A phenylalanine juts from one of the target's helices, offering its flat, greasy ring to any protein that settles alongside. The target is a hemerythrin-like, metal-binding domain protein from Magnetobacterium, and the design facing it is an 85-residue minibinder.

Target sequence: MQHIELMDKLCILHESISENREINQIEDTFGFLDHYTKSHFAIEERYMADHKYPQYQLHKQQHEKFINDLTILKTDFSTRNKLASFALCFDLNTWFVDHINVSDKKLGEFLKNKV

Starting binder: QSVTEEDLEDVFGLNPEEPLKISDRLAKRIVKDLIKEARRQGPKGVDKRLTRRRIRRVRRWKRQVKSPELKEMADKAIEALEDLL

The predicted pose of the binder on its target:
Amino acid sequence: MQHIELMDKLCILHESISENREINQIEDTFGFLDHYTKSHFAIEERYMADHKYPQYQLHKQQHEKFINDLTILKTDFSTRNKLASFALCFDLNTWFVDHINVSDKKLGEFLKNKV
Amino acid sequence: QSVTEEDLEDVFGLNPEEPLKISDRLAKRIVKDLIKEARRQGPKGVDKRLTRRRIRRVRRWKRQVKSPELKEMADKAIEALEDLL
Repeated sequence: MQHIELMDKLCILHESISENREINQIEDTFGFLDHYTKSHFAIEERYMADHKYPQYQLHKQQHEKFINDLTILKTDFSTRNKLASFALCFDLNTWFVDHINVSDKKLGEFLKNKV
Repeated sequence: QSVTEEDLEDVFGLNPEEPLKISDRLAKRIVKDLIKEARRQGPKGVDKRLTRRRIRRVRRWKRQVKSPELKEMADKAIEALEDLL
């Protein structure tokens, strides 16, 4: 399940910050997260557009915020702003769980009626 | 794009299973690190508006968790962040 893969990578990212790893040691993790998240969101957005999902714009805005926050986290980590980094890790982990359990579930239930 | 049962499960996680959640172990570690860094940084040069937003996010999470231990850790995180104000 794509959601489990993303959660696993967010966990690895937090551990890397906690262990004071250098940015060059976690560049692949940031790259994987950025690419995989965009791919996952693009699949959802394609389905929303193809089936005229009523909450398309709200759902897409949630995706855009997540991608932007990953970029901010990379900057906060690179500049050794640890309070900001851990606060954003907290937000990304808790928000992502909420996004899956609420927004993605509603979209999936909508699409199930289109089978 | 056609809707398939495989995509409903793989992409959207639409199955009659428990809601996804952060494990208690991971949640404890994230909150612990947040407390530690808030206390280490101290109030000097702190963005107070951002700090109040962080407090609101921890309060929202506290309402969602069931574990008394996690609720207590959330309170400690809120206290550490409030001390920056």

That ring is the target's Phe90, and the binder's second and third helices gather around it. The binder's first helix reaches another patch, around target Tyr47 and Leu111. Each round mutates the best design so far, the incumbent, and is judged against it. All structures and binding outcomes here are computed, and none has been measured.

## Round 1: F12L

Q: What does F12L do in the binder's first helix?

A: Predicted affinity is about the same. Phe12 lies against target Glu44, Tyr47, Leu107, Gly108 and Leu111. Leucine keeps Glu44 and Tyr47, adds Ile43 and releases the rest, so the aromatic ring appears dispensable. The incumbent stays, as it does after any tie.

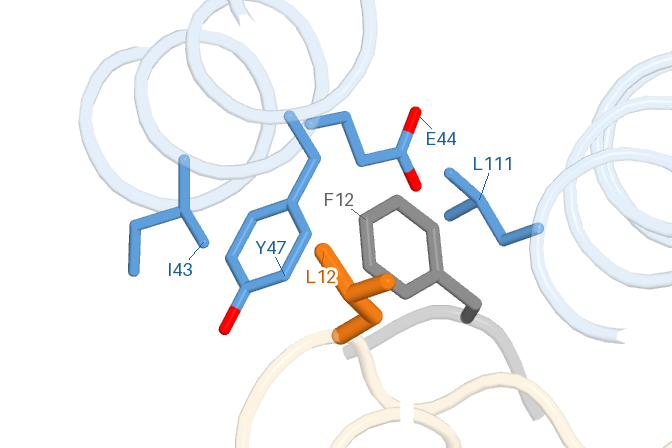
F12L, with the old binder overlaid on the new pose, shows the old side chain in gray, the new in orange and target Ile43, Glu44, Tyr47 and Leu111 in blue. In every panel, a dashed line is a polar contact in that particular model; the text goes by what most predictions agree on, which may be fewer bonds.

## Round 2: L14A

Q: How does L14A fare in the loop after that helix?

A: It ties in silico. Leucine rests on target Gly108, Glu109 and Lys112, while the shorter alanine finds no lasting partner. Those loop contacts seem to contribute little.

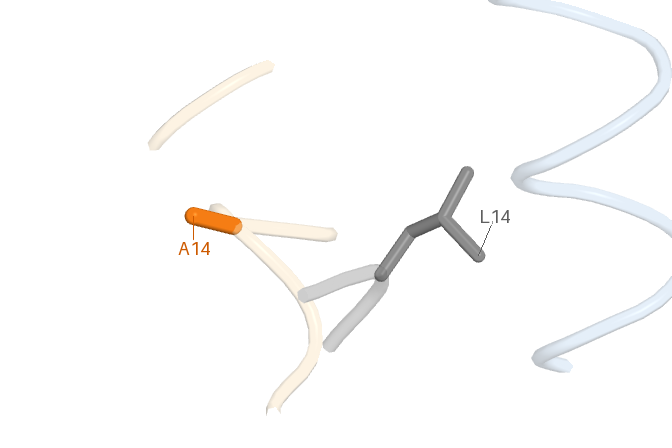
L14A is shown with the old binder overlaid on the new pose.

## Round 3: R54K

Q: What happens when R54K trades one positive side chain for another in the third helix?

A: The design is far less likely to bind, by the model. Both residues touch target Ala87, although binder Glu37 loses its salt bridge to target Lys82. That bridge also vanishes in round 2 at no cost, so the contacts leave this drop unexplained.

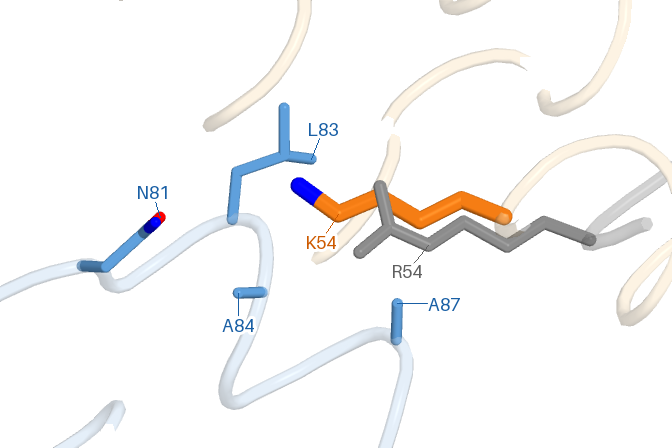
R54K appears beside target Asn81, Leu83, Ala84 and Ala87.

## Round 4: F12K

Q: What if F12K puts a charge in the first helix?

A: Predicted affinity holds level. Lysine gives up all of the ring's steady contacts, while binder Leu14 picks up target Glu44. However well seated Phe12 looks, the design apparently depends little on it.

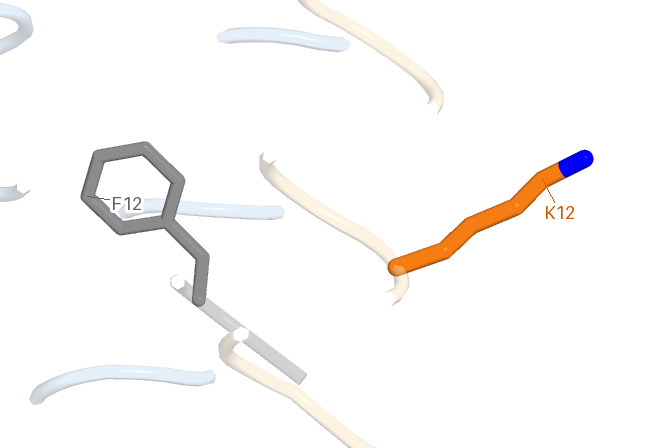
F12K is shown with the old binder superimposed on the new pose.

## Round 5: E37D

Q: How does E37D, a shorter acid in the second helix, compare?

A: It underperforms badly in silico. Glutamate lies along target Lys82, Leu83 and Phe86 and pairs with the lysine's charge, whereas aspartate keeps only Phe86. A new salt bridge from binder Arg54 to target Asp91 does not rescue it. Since the Lys82 bridge seems expendable, lost reach and packing are the likelier cause.

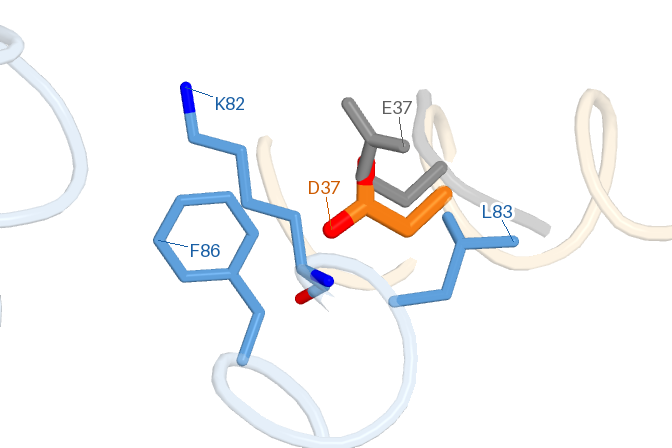
E37D is drawn with target Lys82, Leu83 and Phe86.

## Round 6: L14N

Q: What follows when L14N makes the loop more polar?

A: By the model, binding is about as likely as before. Asparagine leaves leucine's patch around target Gly108 and touches target Met1 instead, another sign of a permissive position.

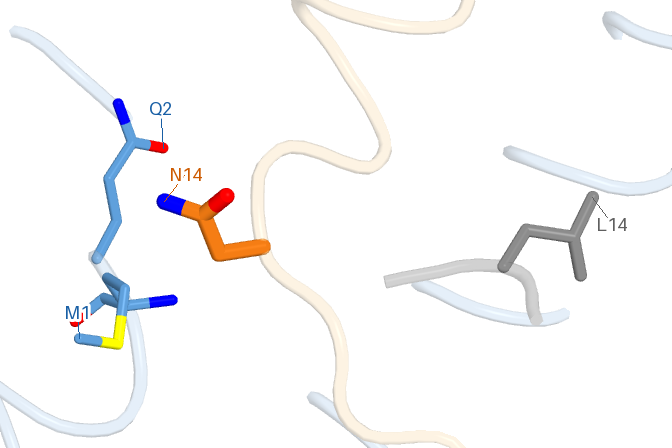
L14N sits near target Met1 and Gln2, with the old binder overlaid on the new pose.

## Round 7: Q41Y

Q: What does Q41Y do in the second helix?

A: The designs perform alike in silico. Tyrosine leans on target Leu83 just as glutamine does, so the larger ring finds no additional partner.

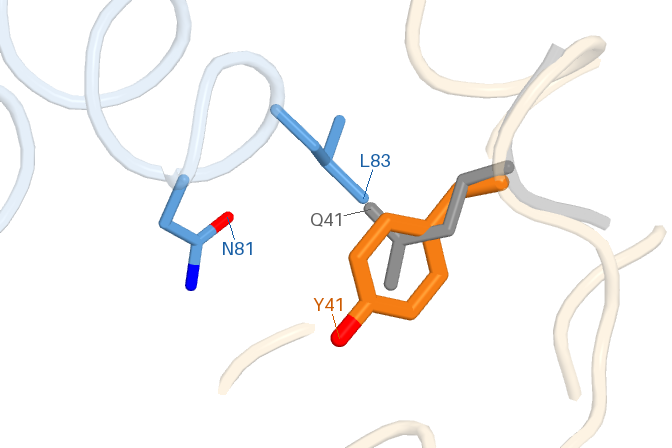
Q41Y is shown beside target Asn81 and Leu83.

## Round 8: V11Y, F12I, E37M, Q41I

Q: How do V11Y and F12I in the first helix combine with E37M and Q41I in the second?

A: Predicted affinity is far lower, and the pose shifts. Binder Tyr11 trades valine's contacts with target His3 and Ile43 for much of Phe12's old patch, hydrogen bonding to target Glu44. Binder Ile12 sits on target Leu111 and Lys112. Binder Met37 loses target Lys82 and Phe86, and Ile41 only grazes target Leu83. No single mutation can be blamed.

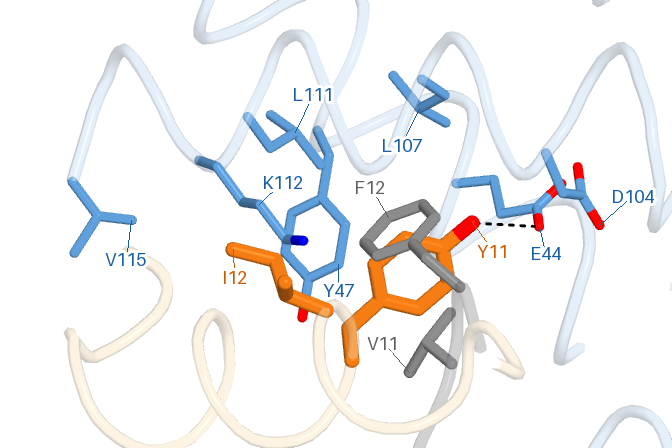
V11Y and F12I appear among target residues including Glu44, Tyr47, Leu107, Leu111 and Lys112.

## Round 9: F12Y, L20M, L34E, L84I

Q: What about F12Y in the first helix, L20M and L34E in the second, and L84I in the fourth?

A: The model rates binding far less likely and gives no reliable pose. In the incumbent, Leu20 nestles against target Met7 and Ile100, and Leu34 against target Ala87. A charge at that nonpolar Ala87 contact could be costly, but the mutations are not tested separately.

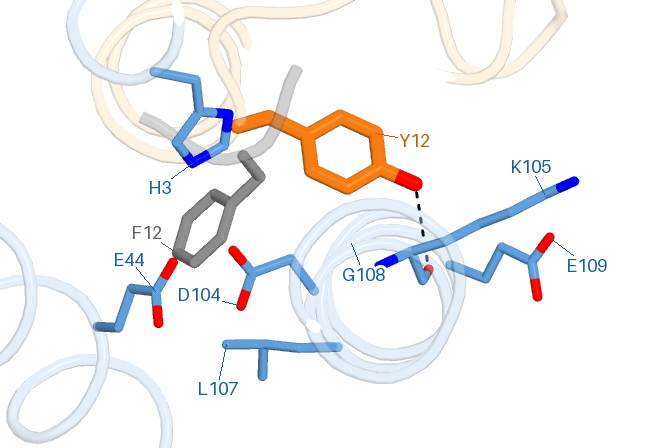
F12Y is drawn with target residues including His3, Glu44, Asp104 and Leu107.

## Round 10: S67D

Q: What is the effect of S67D, in the loop after the third helix?

A: It outperforms in silico and becomes the incumbent. Neither serine nor aspartate holds a contact with the target, and binder Glu37 loses its bridge to target Lys82. The contacts do not account for the gain.

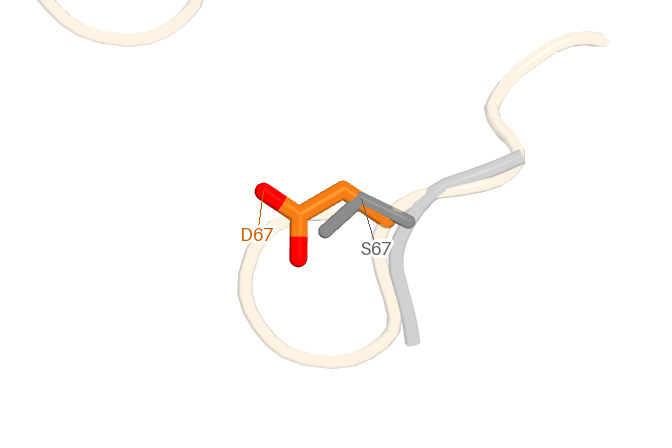
S67D is shown with no target residue near enough to draw.

## Round 11: D33H

Q: How does the second helix take D33H?

A: Predicted affinity falls sharply. In the starting complex, Asp33 hydrogen bonds to target His14 and Ser18 and touches Phe86. With histidine, the binder cannot be placed with confidence. A compact carboxylate plausibly suits these polar partners better than a bulkier, mostly neutral ring.

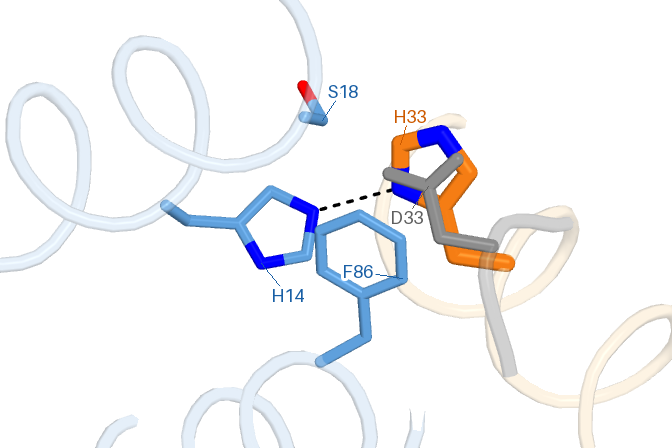
D33H appears with target His14, Ser18 and Phe86.

## Round 12: L14Y

Q: What happens when L14Y puts an aromatic ring in the first loop after helix one?

A: The result is a draw in silico. Tyrosine keeps leucine's contacts with target Gly108 and Glu109 and exchanges Lys105 for Lys112, covering much the same surface.

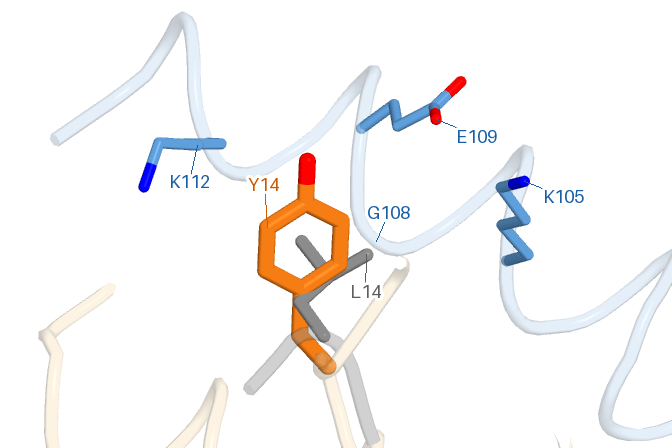
L14Y lies beside target Lys105, Gly108, Glu109 and Lys112.

## Round 13: S23G

Q: What comes of S23G, which removes a side chain from the second helix?

A: The design is more likely to bind, by the model, and S23G is carried forward alongside S67D. Serine has no stable partner, but glycine's backbone hydrogen bonds to target Asn93. Binder Glu18 and Pro19 also reach target Ile4, while the binder's N-terminus releases target His51. Glycine usually costs helix stability, but here it may allow a closer approach.

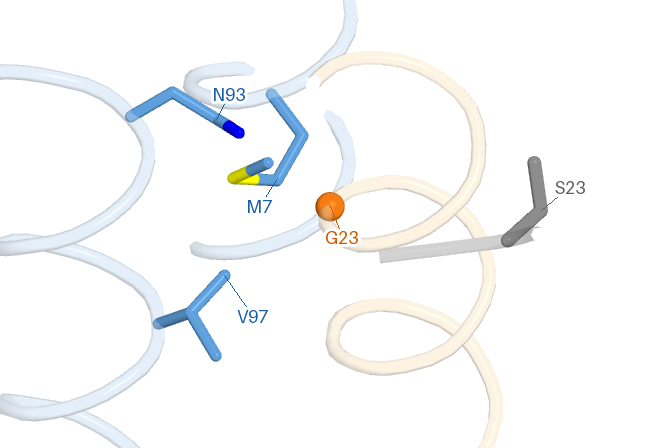
S23G faces target Met7, Asn93 and Val97, with the old binder overlaid on the new pose.

## Round 14: D10Y

Q: How does D10Y fare in the first helix?

A: Predicted affinity is essentially unchanged. Aspartate only brushes target Met1 and Gln2 in this incumbent, and tyrosine settles on nothing, so little seems to be at stake.

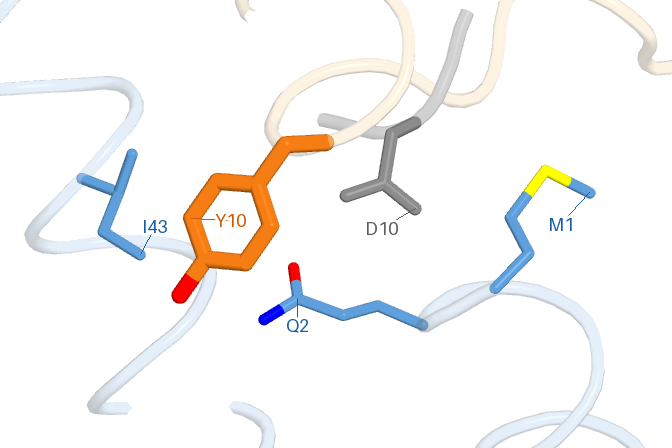
D10Y is shown with target Met1, Gln2 and Ile43.

## Round 15: L14Y with Gly23

Q: What does L14Y do now that the binder carries Gly23?

A: It matches the incumbent in silico. Leucine now only skims target Gly108, and tyrosine makes no persistent contact. Small, polar and aromatic replacements have all been neutral here.

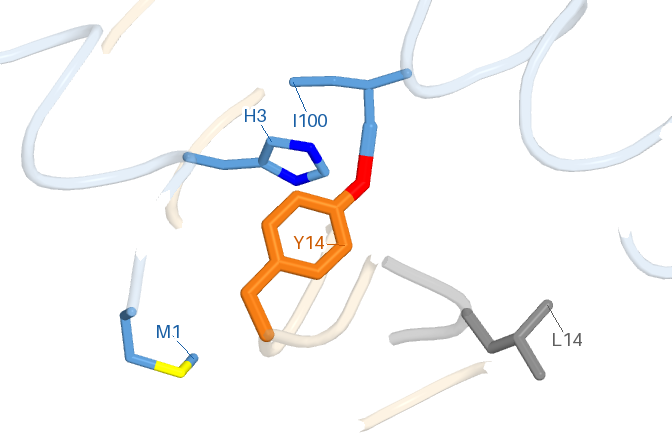
L14Y appears with target Met1, His3 and Ile100, the old binder overlaid on the new pose.

## Round 16: S2K, P16N, A27V, L34M

Q: How do the loop mutations S2K and P16N combine with A27V and L34M in the second helix?

A: Predicted affinity is higher, and all four join the incumbent. Val27 presses on target Phe90, which alanine hardly reaches. Met34 keeps target Phe86 and Ala87 and trades Leu83 for Phe90. Binder Lys2 and Asn16 make only glancing contacts, while Gln1 gains backbone hydrogen bonds to target Asp50 and His51. Fuller nonpolar cover of Phe90 is a plausible reason, though credit belongs to the set.

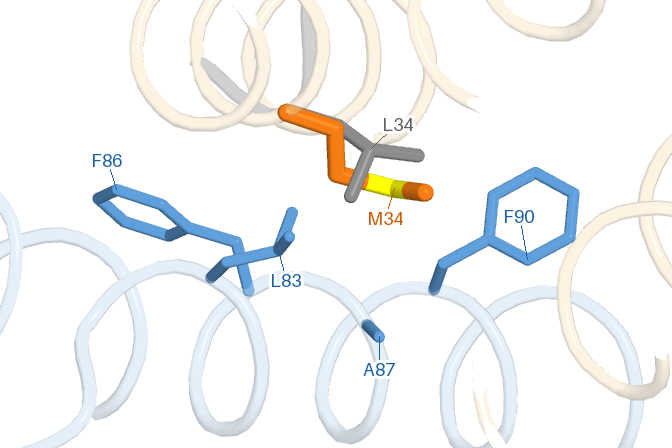
L34M is drawn with target Leu83, Phe86, Ala87 and Phe90.

## Round 17: Q1K, D10G, L26A, R53M

Q: What about Q1K at the N-terminus, with D10G, L26A and R53M in the first, second and third helices?

A: The set underperforms in silico. Leu26 fits against target Leu10, Cys11 and His14, whereas alanine scarcely reaches Cys11. Binder Lys1 loses glutamine's hydrogen bond to target Tyr47, Gly10 lets go of target Met1, and Met53 loses a faint contact with target Asp91. The missing leucine bulk is a reasonable but unproven suspect.

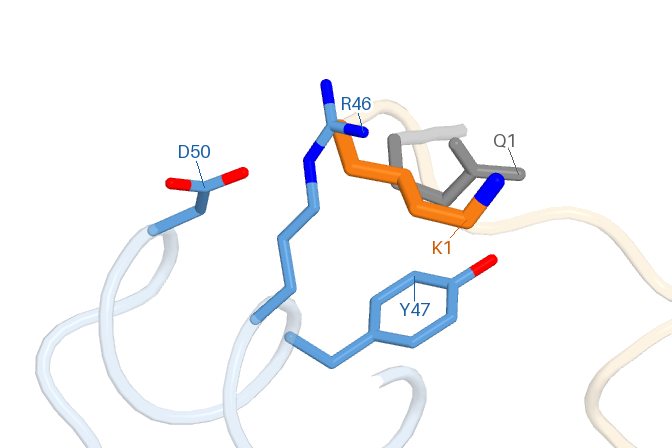
Q1K appears beside target Arg46, Tyr47 and Asp50.

## Round 18: E17Q, G23S, Q41N, R54T

Q: What results from E17Q, G23S and Q41N in the second helix, plus R54T in the third?

A: Binding is far less likely, by the model. Restoring Ser23 removes the backbone bond to target Asn93, and Asn41 loses glutamine's hydrogen bond to target Asn81. Binder Thr54 keeps target Ala87 but not Ala84, and Gln17 drops a light touch on target Lys105. Rounds 3 and 13 point toward positions 54 and 23, though their shares here are unknown.

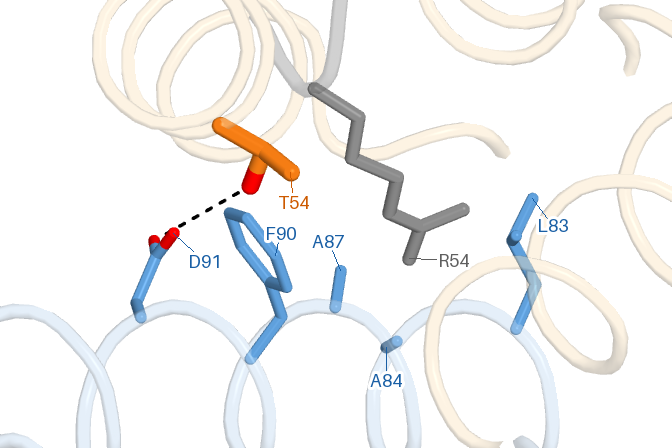
R54T is shown with target Leu83, Ala84, Ala87, Phe90 and Asp91.

## The resulting design

The best design overall comes from round 16 and carries S2K, P16N, S23G, A27V, L34M and S67D. Its predicted affinity is far higher than the starting binder's, and its interface is modelled with confidence.

Final binder: QKVTEEDLEDVFGLNNEEPLKIGDRLVKRIVKDMIKEARRQGPKGVDKRLTRRRIRRVRRWKRQVKDPELKEMADKAIEALEDLL

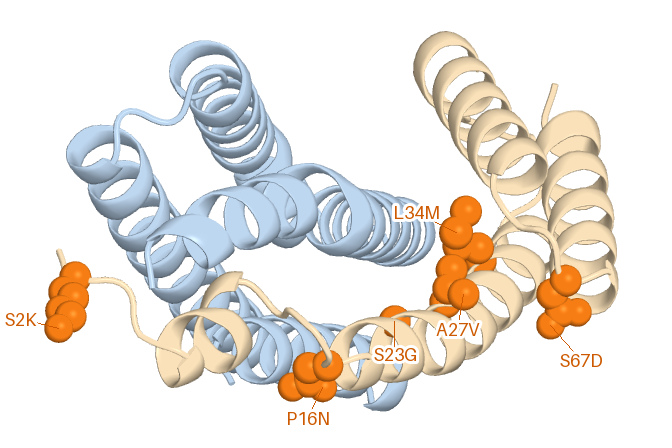
The final complex shows the target in pale blue and the binder in pale orange, with side chains that differ from the start as orange spheres.

## What this target wants

The predictions favor a nonpolar cradle for target Phe90, formed by binder Val27, Ile30, Val31, Met34, Val58 and Trp61, with Leu26 nearby against target Cys11. That picture rests on modelled contacts and grouped mutations.

Single mutations give firmer guidance. They favor the binder's Asp33 facing target His14, the full reach of Glu37 along target Lys82, Leu83 and Phe86, and Arg54 over target Ala87. They also favor glycine at binder position 23, beside target Asn93, and aspartate at 67, for reasons the interface does not reveal.

Binder positions 10, 12, 14 and 41 tolerate the single mutations tried, with no predicted gain. The changes to avoid, by the model, are histidine at 33, aspartate at 37 and lysine at 54, and more tentatively a charge at 34 or a small residue at 26. On this surface, even a swap that preserves charge can sharply lower predicted affinity.